Designing a minibinder against a TfoX/Sxy family regulator from Cocleimonas

This site poses a problem of mixed chemistry: aromatic and aliphatic side chains lie among carboxylates, so a binder must cover nonpolar surface while accommodating negative charge. The target is a TfoX/Sxy family transcriptional regulator of competence genes from Cocleimonas, possibly a single domain of it. All structures and outcomes here are computed, and none is measured.

Target: MSVSAEYLAYIQDLLCDVPDVSVKAFFGGKSLRSRYRVSPEGEYQEQLEEIQFAMIIDDVLYFVVDDQSRPKYETLGMTPFEYEKKTGTVKVRKFYTAPESCFEDQDVMHEWAKEALQAASRSQ

Starting binder: QSEEERFLERLRANIGRFPSDEEVMRVLDAFLERLRRRAGGRVSREWLRIYGLLRPRVFQIIAAAQ

Here is the predicted structure of the unmutated complex.
């Protein structure tokens, strides 16, 4: 059973405190992007280019991680995005499942999304 | 203990008995459909919260069984 339109709207609502979130078609799903970066000090800074901080594939929300942020996800038991190809399972370690607490508390969702945007900002 | 926690507990205990991932996903879909029918058939905000919690957990259980 697919609820992709309702699910996307639900995720966008939960992300209301992230500035300037836009959605772009992304291979197999949706890319979530912002024209704001997050500084090392945790401040939103407007810029010209959009940064992808998340994606939705098969109605699962994933956040961008880097080597600095990934351990926190793994400690919580979150896992990377995986897909099958003829040579086996590929793990895409740039994207980890959003922690479950994000769906229980919008402020928690915002904090994790902001950290994802910060991780994406470090890779610019 | 919530219904979704009981569902996941049963799934973990029985994951090795499923013939395919498609069958696991059908069981998840059936559970979610029962919840929706009890709410009058609506895709409510609470239903969406449960949907978002369960899908990634089921994928993790499947992956761990492989």
């Amino acid at each position: 059973m697919s609820v992709s339109a309702e699910y996307l709207a639900y995720i966008q609502d939960l992300l209301c405190d992230v500035p300037d979130v836009s959605v772009k078609a992304f291979f197999g799903g949706k890319s979530l992007r912002s024209r704001y970066r997050v500084s090392p000090e945790g401040e939103y800074q407007e810029q010209l280019e959009e940064i992808q901080f998340a994606m939705i594939i098969d109605d699962v929300l994933y956040f961008v991680v880097d080597d600095q942020s990934r351990p926190k996800y793994e400690t919580l038991g979150m896992t990377p995005f995986e897909y099958e190809k003829k040579t086996g399972t590929v793990k895409v370690r740039k994207f980890y499942t959003a922690p479950e607490s994000c769906f229980e508390d919008q402020d928690v969702m915002h904090e994790w999304a902001k950290e994802a945007l910060q991780a994406a900002s470090r890779s610019q | 203990q919530s219904e979704e926690e009981r569902f996941l507990e049963r799934l973990r205990a029985n994951i090795g008995r499923f013939p395919s991932d498609e069958e696991v996903m059908r069981v998840l879909d059936a559970f979610l459909e029962r919840l929706r029918r009890r709410a009058g058939g609506r895709v409510s905000r609470e239903w969406l919260r449960i949907y978002g919690l369960l899908r990634p957990r089921v994928f993790q259980i499947i992956a761990a069984a492989q």

The 66-residue binder meets the target mainly through its third helix. Every replacement is in the binder, and each variant is compared with the parent, the best design so far.

1. Asp29His with Pro56Val is predicted to be harmful. Asp29, in helix 2, has no steady partner, whereas Pro56, in helix 3, rests against the target's Val60 and Thr97. Valine usually suits a helix better than proline, but the variant cannot be placed reliably, and the old contacts do not explain why.

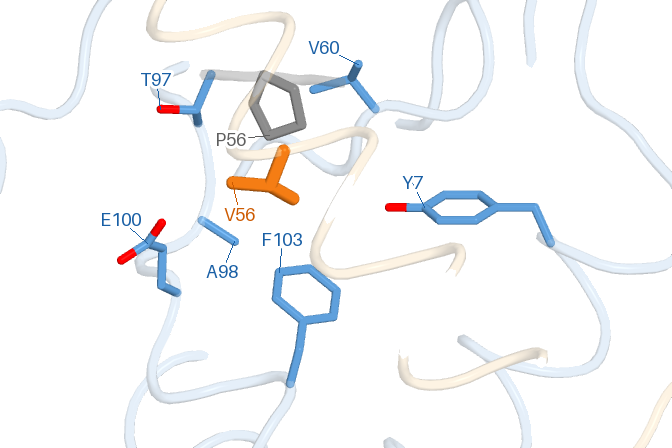
Pro56Val near the target's Val60 and Thr97, with the old side chain gray, the new one orange and target residues blue. In every panel, a dashed line is a polar contact in that particular model; a bond that most other predictions lack is treated as absent in the text.

2. With Leu48Tyr, Leu53Met, Arg55Lys and Arg57Ala, computed binding goes down. The parent's leucines cover the target's Tyr7, Tyr10 and Phe103, and its arginines pair with the target's Asp58 and Glu100. Alanine cannot form a salt bridge, which may contribute, but the variant's position is uncertain.

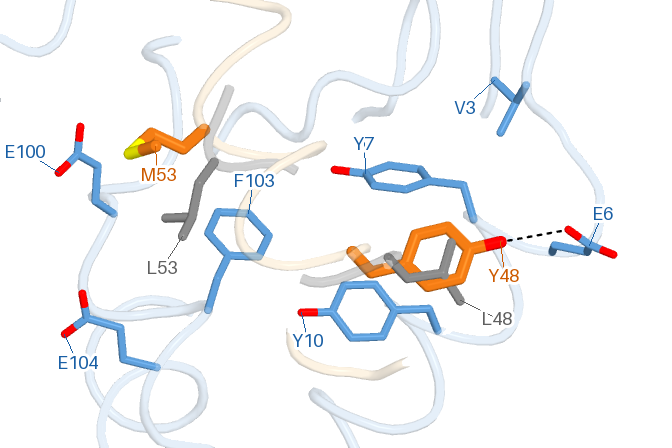
Leu48Tyr and Leu53Met with the target's Tyr7, Tyr10, Glu100 and Phe103.

3. Gly52Ile and Pro56Ile together are predicted to be very helpful. Gly52 only grazes the target's Tyr7, whereas Ile52 lies against Tyr7, Tyr10 and Phe103. Position 56 trades the target's Val60 and Thr97 for Glu100 and Phe103, while the binder's Arg49 and Leu53 loosen their hold on Phe103. The isoleucines probably bury the aromatic patch better, though their contributions cannot be separated. This becomes the parent.

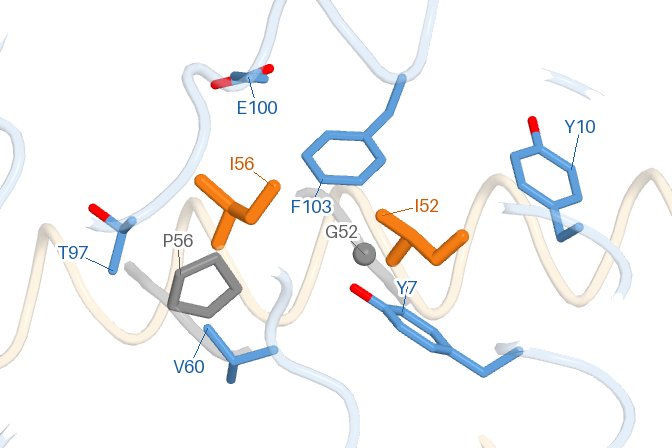
Gly52Ile and Pro56Ile with the target's Tyr7, Tyr10, Glu100 and Phe103.

4. Trp47Phe, Tyr51Leu, Val58Ala and Gln60Arg send computed binding sharply down, leaving no dependable complex. Trp47 covers the target's Met1 and Val3, and Tyr51 hydrogen-bonds to the target's Asp59; the other two positions make little or no contact. A smaller ring and a missing hydroxyl are plausible costs.

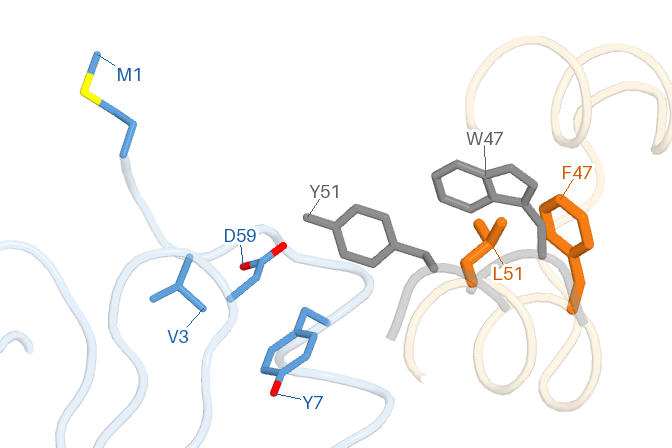
Tyr51Leu and Trp47Phe beside the target's Met1, Val3 and Asp59.

5. The pair Leu53Asn and Arg55Lys is predicted to be very harmful. Leu53 lies along the target's Glu100 and Glu104, and Arg55 hydrogen-bonds to the target's backbone at Asp58. Asparagine offers less nonpolar surface, and lysine keeps the charge with less reach; either might explain the unsettled docking.

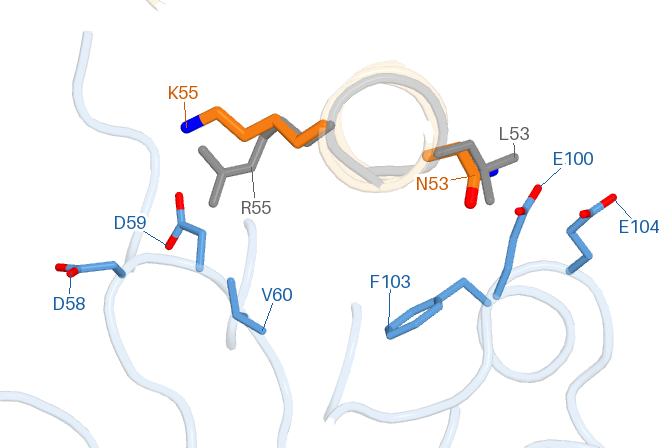
Leu53Asn and Arg55Lys, overlaid on the parent's pose, near the target's Asp58, Glu100 and Glu104.

6. Leu48Arg, Arg49Tyr, Ile52Glu and Arg57Asp bring a large fall in computed binding. No trustworthy arrangement emerges. Charges replace Leu48 and Ile52, which cover the target's Tyr7 and Tyr10, and an acid replaces the salt-bridge partner of the target's Glu100, so both desolvation and repulsion are likely penalties.

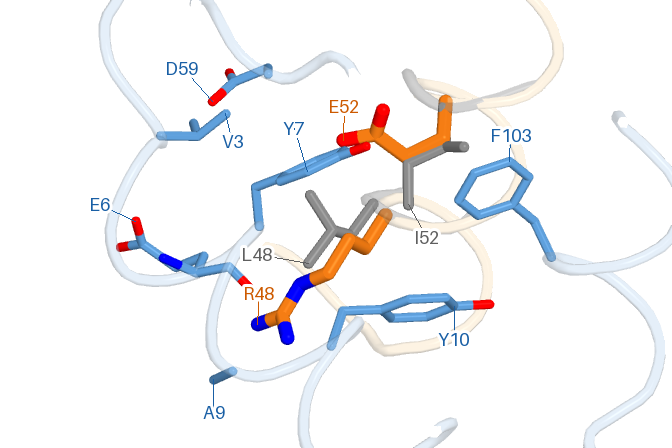
Leu48Arg and Ile52Glu, overlaid on the parent's pose, with the target's Tyr7, Tyr10 and Phe103.

7. For Glu33Gln, Leu48Tyr, Arg57Val and Phe59Glu, the predicted harm is severe, and the binder's placement is unresolved. Valine cannot pair with the target's Glu100 as Arg57 does, and glutamate seems a poor substitute for Phe59 against the target's Val60. Tyrosine may also crowd the space Leu48 fills.

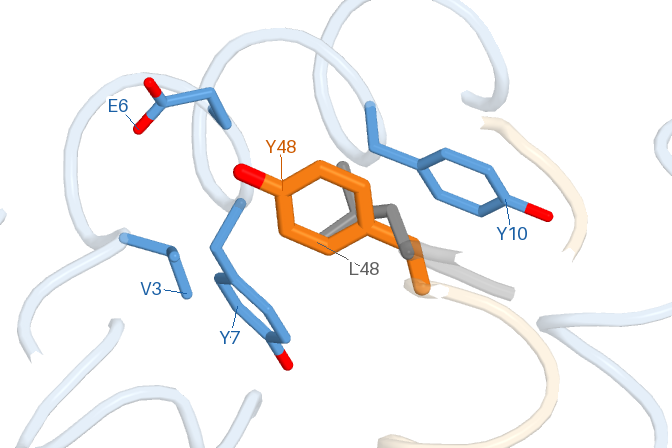
Leu48Tyr, overlaid on the parent's pose, among the target's Glu6, Tyr7 and Tyr10.

8. Combining Leu32Glu, Arg36Gln, Ile52Ser and Arg55Ile takes computed binding far down, with no clear binding mode. The first two positions hardly engage the target. More likely causes are serine, too small to cover the aromatics beneath Ile52, and the loss of Arg55's hydrogen bond to the target's Asp58.

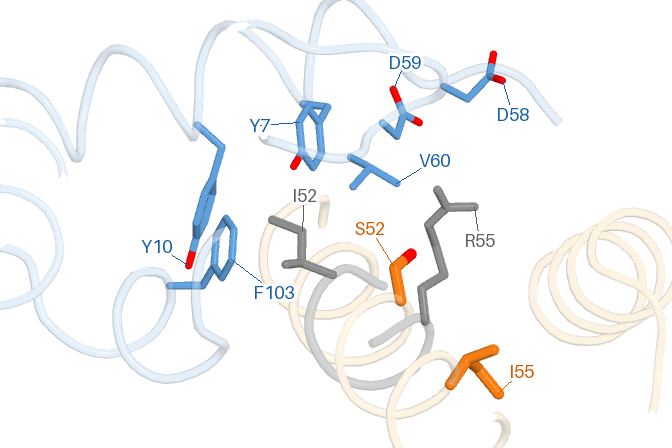
Ile52Ser and Arg55Ile, overlaid on the parent's pose, near the target's Tyr7, Tyr10, Asp58 and Phe103.

9. With Gln1Met, Arg36Met, Arg38Glu and Leu53Ile, computed binding goes up. Ile53 meets the target's Glu100 and Glu104 just as leucine does. Positions 1 and 38 still lack steady partners, and position 36 still only brushes the target's Met1, although the binder's Glu33 now sits more firmly against that residue. These modest differences do not clearly explain the gain. All four replacements pass into the new parent.

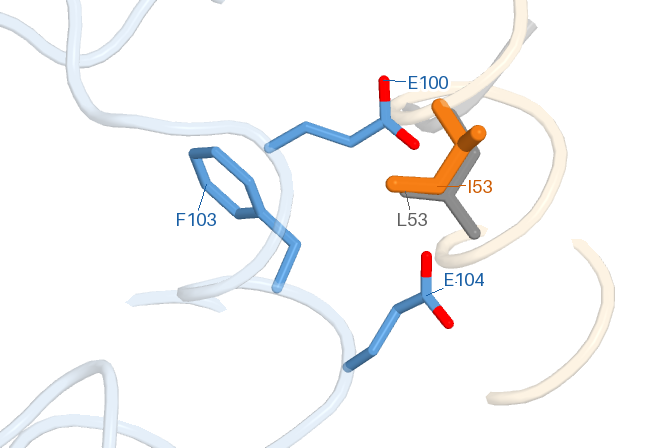
Leu53Ile beside the target's Glu100, Phe103 and Glu104.

10. Ile52Leu with Arg55Tyr is predicted to do great harm, and the docking becomes unreliable. Leucine keeps Ile52's nonpolar character but presents a different shape to the target's aromatics. Tyrosine removes the guanidinium that Arg55 brings to the target's Asp58. Either change could be responsible.

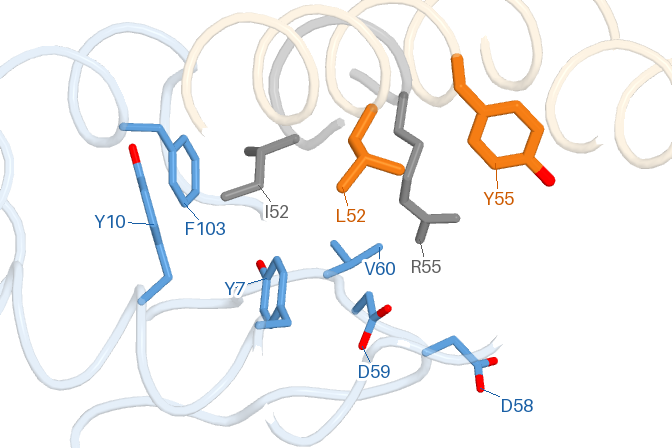
Ile52Leu and Arg55Tyr, overlaid on the parent's pose, with the target's Tyr7, Tyr10, Asp58 and Phe103.

11. After Arg49Tyr, Tyr51Met, Ile53Val and Arg57Gln, computed binding drops steeply. The new contacts cannot be read with confidence, but the variant gives up both Tyr51's hydroxyl, which bonds to the target's Asp59, and Arg57's charge, which pairs with the target's Glu100. Those losses may add together.

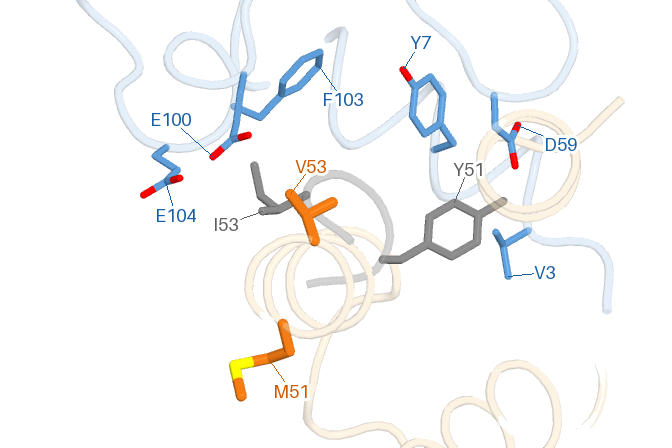
Tyr51Met and Ile53Val, overlaid on the parent's pose, near the target's Val3, Asp59, Glu100 and Glu104.

12. Ile53Glu plus Phe59Leu is strongly harmful in the prediction, which finds no convincing fit. A carboxylate at Ile53's position would face the target's Glu100 and Glu104, inviting repulsion. Leucine may also cover the target's Val60 less fully than Phe59.

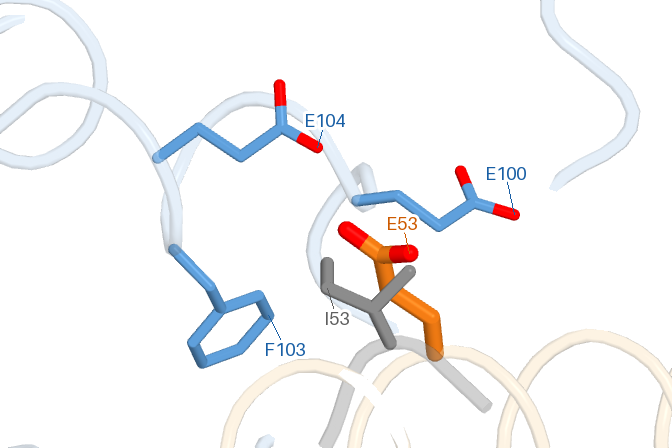
Ile53Glu with the target's Glu100, Phe103 and Glu104.

13. Asp29Asn, Glu33Ala, Leu48Ile and Arg49Val lower computed binding greatly, and the complex is poorly defined. Glu33 touches the target's Met1, Leu48 meets the target's Glu6 and Tyr10, and the other two make only glancing contacts. Nothing here points to a single cause.

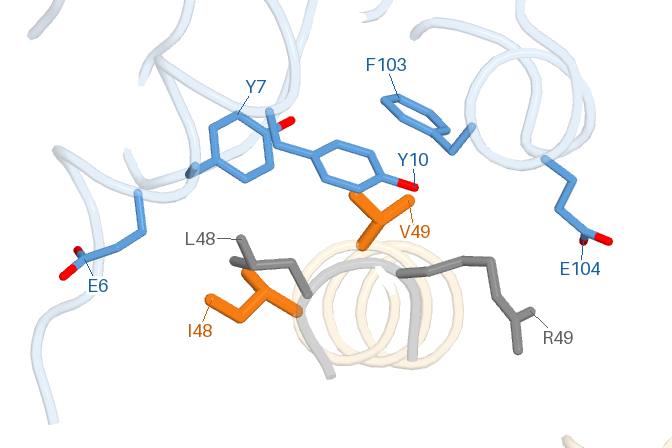
Leu48Ile and Arg49Val, overlaid on the parent's pose, near the target's Glu6, Tyr10 and Phe103.

14. The set Asp29Phe, Arg49Glu, Tyr51Phe and Arg57Leu is predicted to be highly harmful, leaving the orientation in doubt. It removes the groups that bond to the target's Asp59 and Glu100 and puts an acid near the target's Glu104, probably a poor match for this acidic surface.

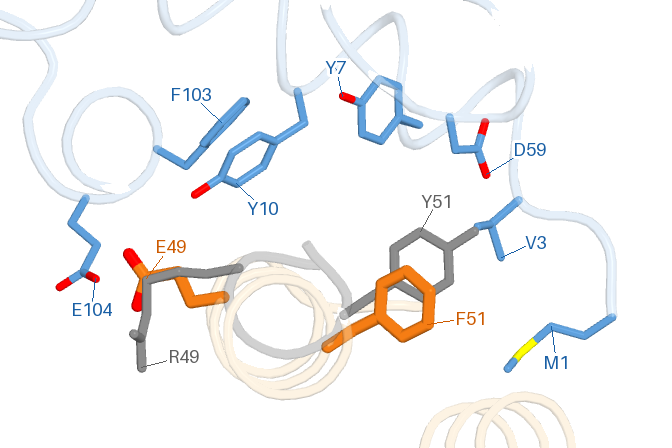
Tyr51Phe and Arg49Glu, overlaid on the parent's pose, with the target's Tyr10, Asp59 and Glu104.

15. When Arg45Lys accompanies Ile53Tyr, computed binding goes down a long way. Arg45 lies against the target's Tyr10 and pairs with its Asp13, a pairing lysine could in principle keep. Tyrosine may be too bulky for Ile53's place, but without a credible complex this remains conjecture.

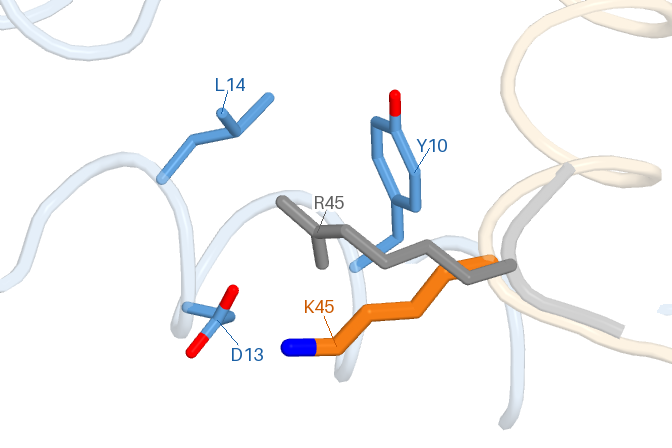
Arg45Lys, overlaid on the parent's pose, beside the target's Tyr10, Asp13 and Leu14.

16. Arg45Ala, Leu48Met, Ile53Ser and Arg55Met carry a heavy predicted penalty, and no position is reliably assigned. Both arginines that serve the target's Asp13 and Asp58 are gone, and serine offers little of Ile53's nonpolar surface. The damage may be spread along the helix.

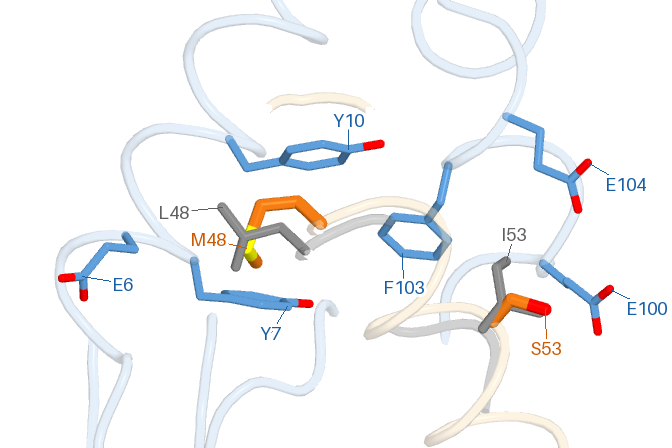
Leu48Met and Ile53Ser, overlaid on the parent's pose, near the target's Glu6, Tyr10, Glu100 and Glu104.

17. With Arg45Glu and Leu48Ile, computed binding goes down. Ile48 keeps the target's Glu6 and Tyr10 and adds Val3, while the binder's Tyr51 regains the target's Tyr7. Glu45 still lies against the target's Tyr10, but the salt bridge to Asp13 becomes a close approach of like charges. That reversal is the likelier cause, though it is not tested alone.

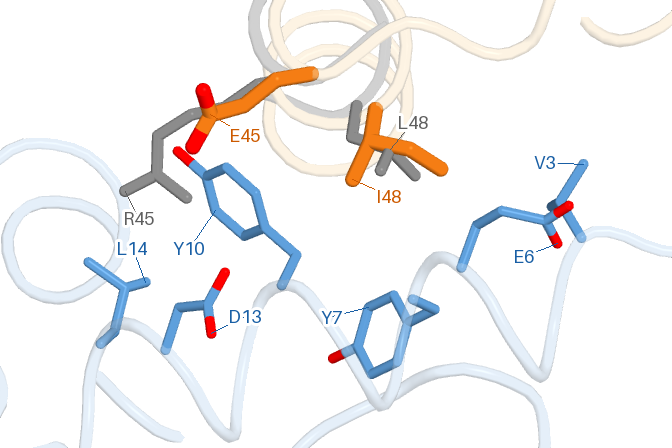
Leu48Ile and Arg45Glu with the target's Val3, Glu6, Tyr10 and Asp13.

The best design is variant 9, which carries Gln1Met, Arg36Met, Arg38Glu, Gly52Ile, Leu53Ile and Pro56Ile. Its predicted binding is far better than that of the starting design, and its interface is modelled with confidence.

Final binder: MSEEERFLERLRANIGRFPSDEEVMRVLDAFLERLMREAGGRVSREWLRIYIILRIRVFQIIAAAQ

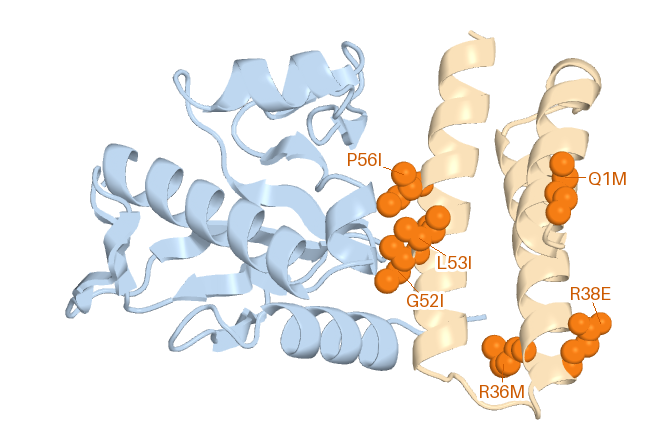
The final complex, with the target pale blue, the binder pale orange and side chains that differ from the start as orange spheres.

The predictions favor a helix with a nonpolar middle and well-placed polar groups around it. Leu48, Ile52 and Ile56 together cover the target's Tyr7, Tyr10 and Phe103, and a medium-sized aliphatic residue at 53 lies along the target's Glu100 and Glu104. At the edges, aromatic Trp47 covers the target's Met1 and Val3, and Phe59 covers its Val60. Arg45 and Arg57 supply positive charge for the target's Asp13 and Glu100, while Tyr51 and Arg55 hydrogen-bond to the target's Asp59 side chain and Asp58 backbone, respectively.

The predictions disfavor acids facing the target's carboxylates, small or charged side chains in the nonpolar middle, and loss of those polar partners. Because every variant combines replacements, these preferences are inferences about the pattern as a whole, and no single position is tested in isolation.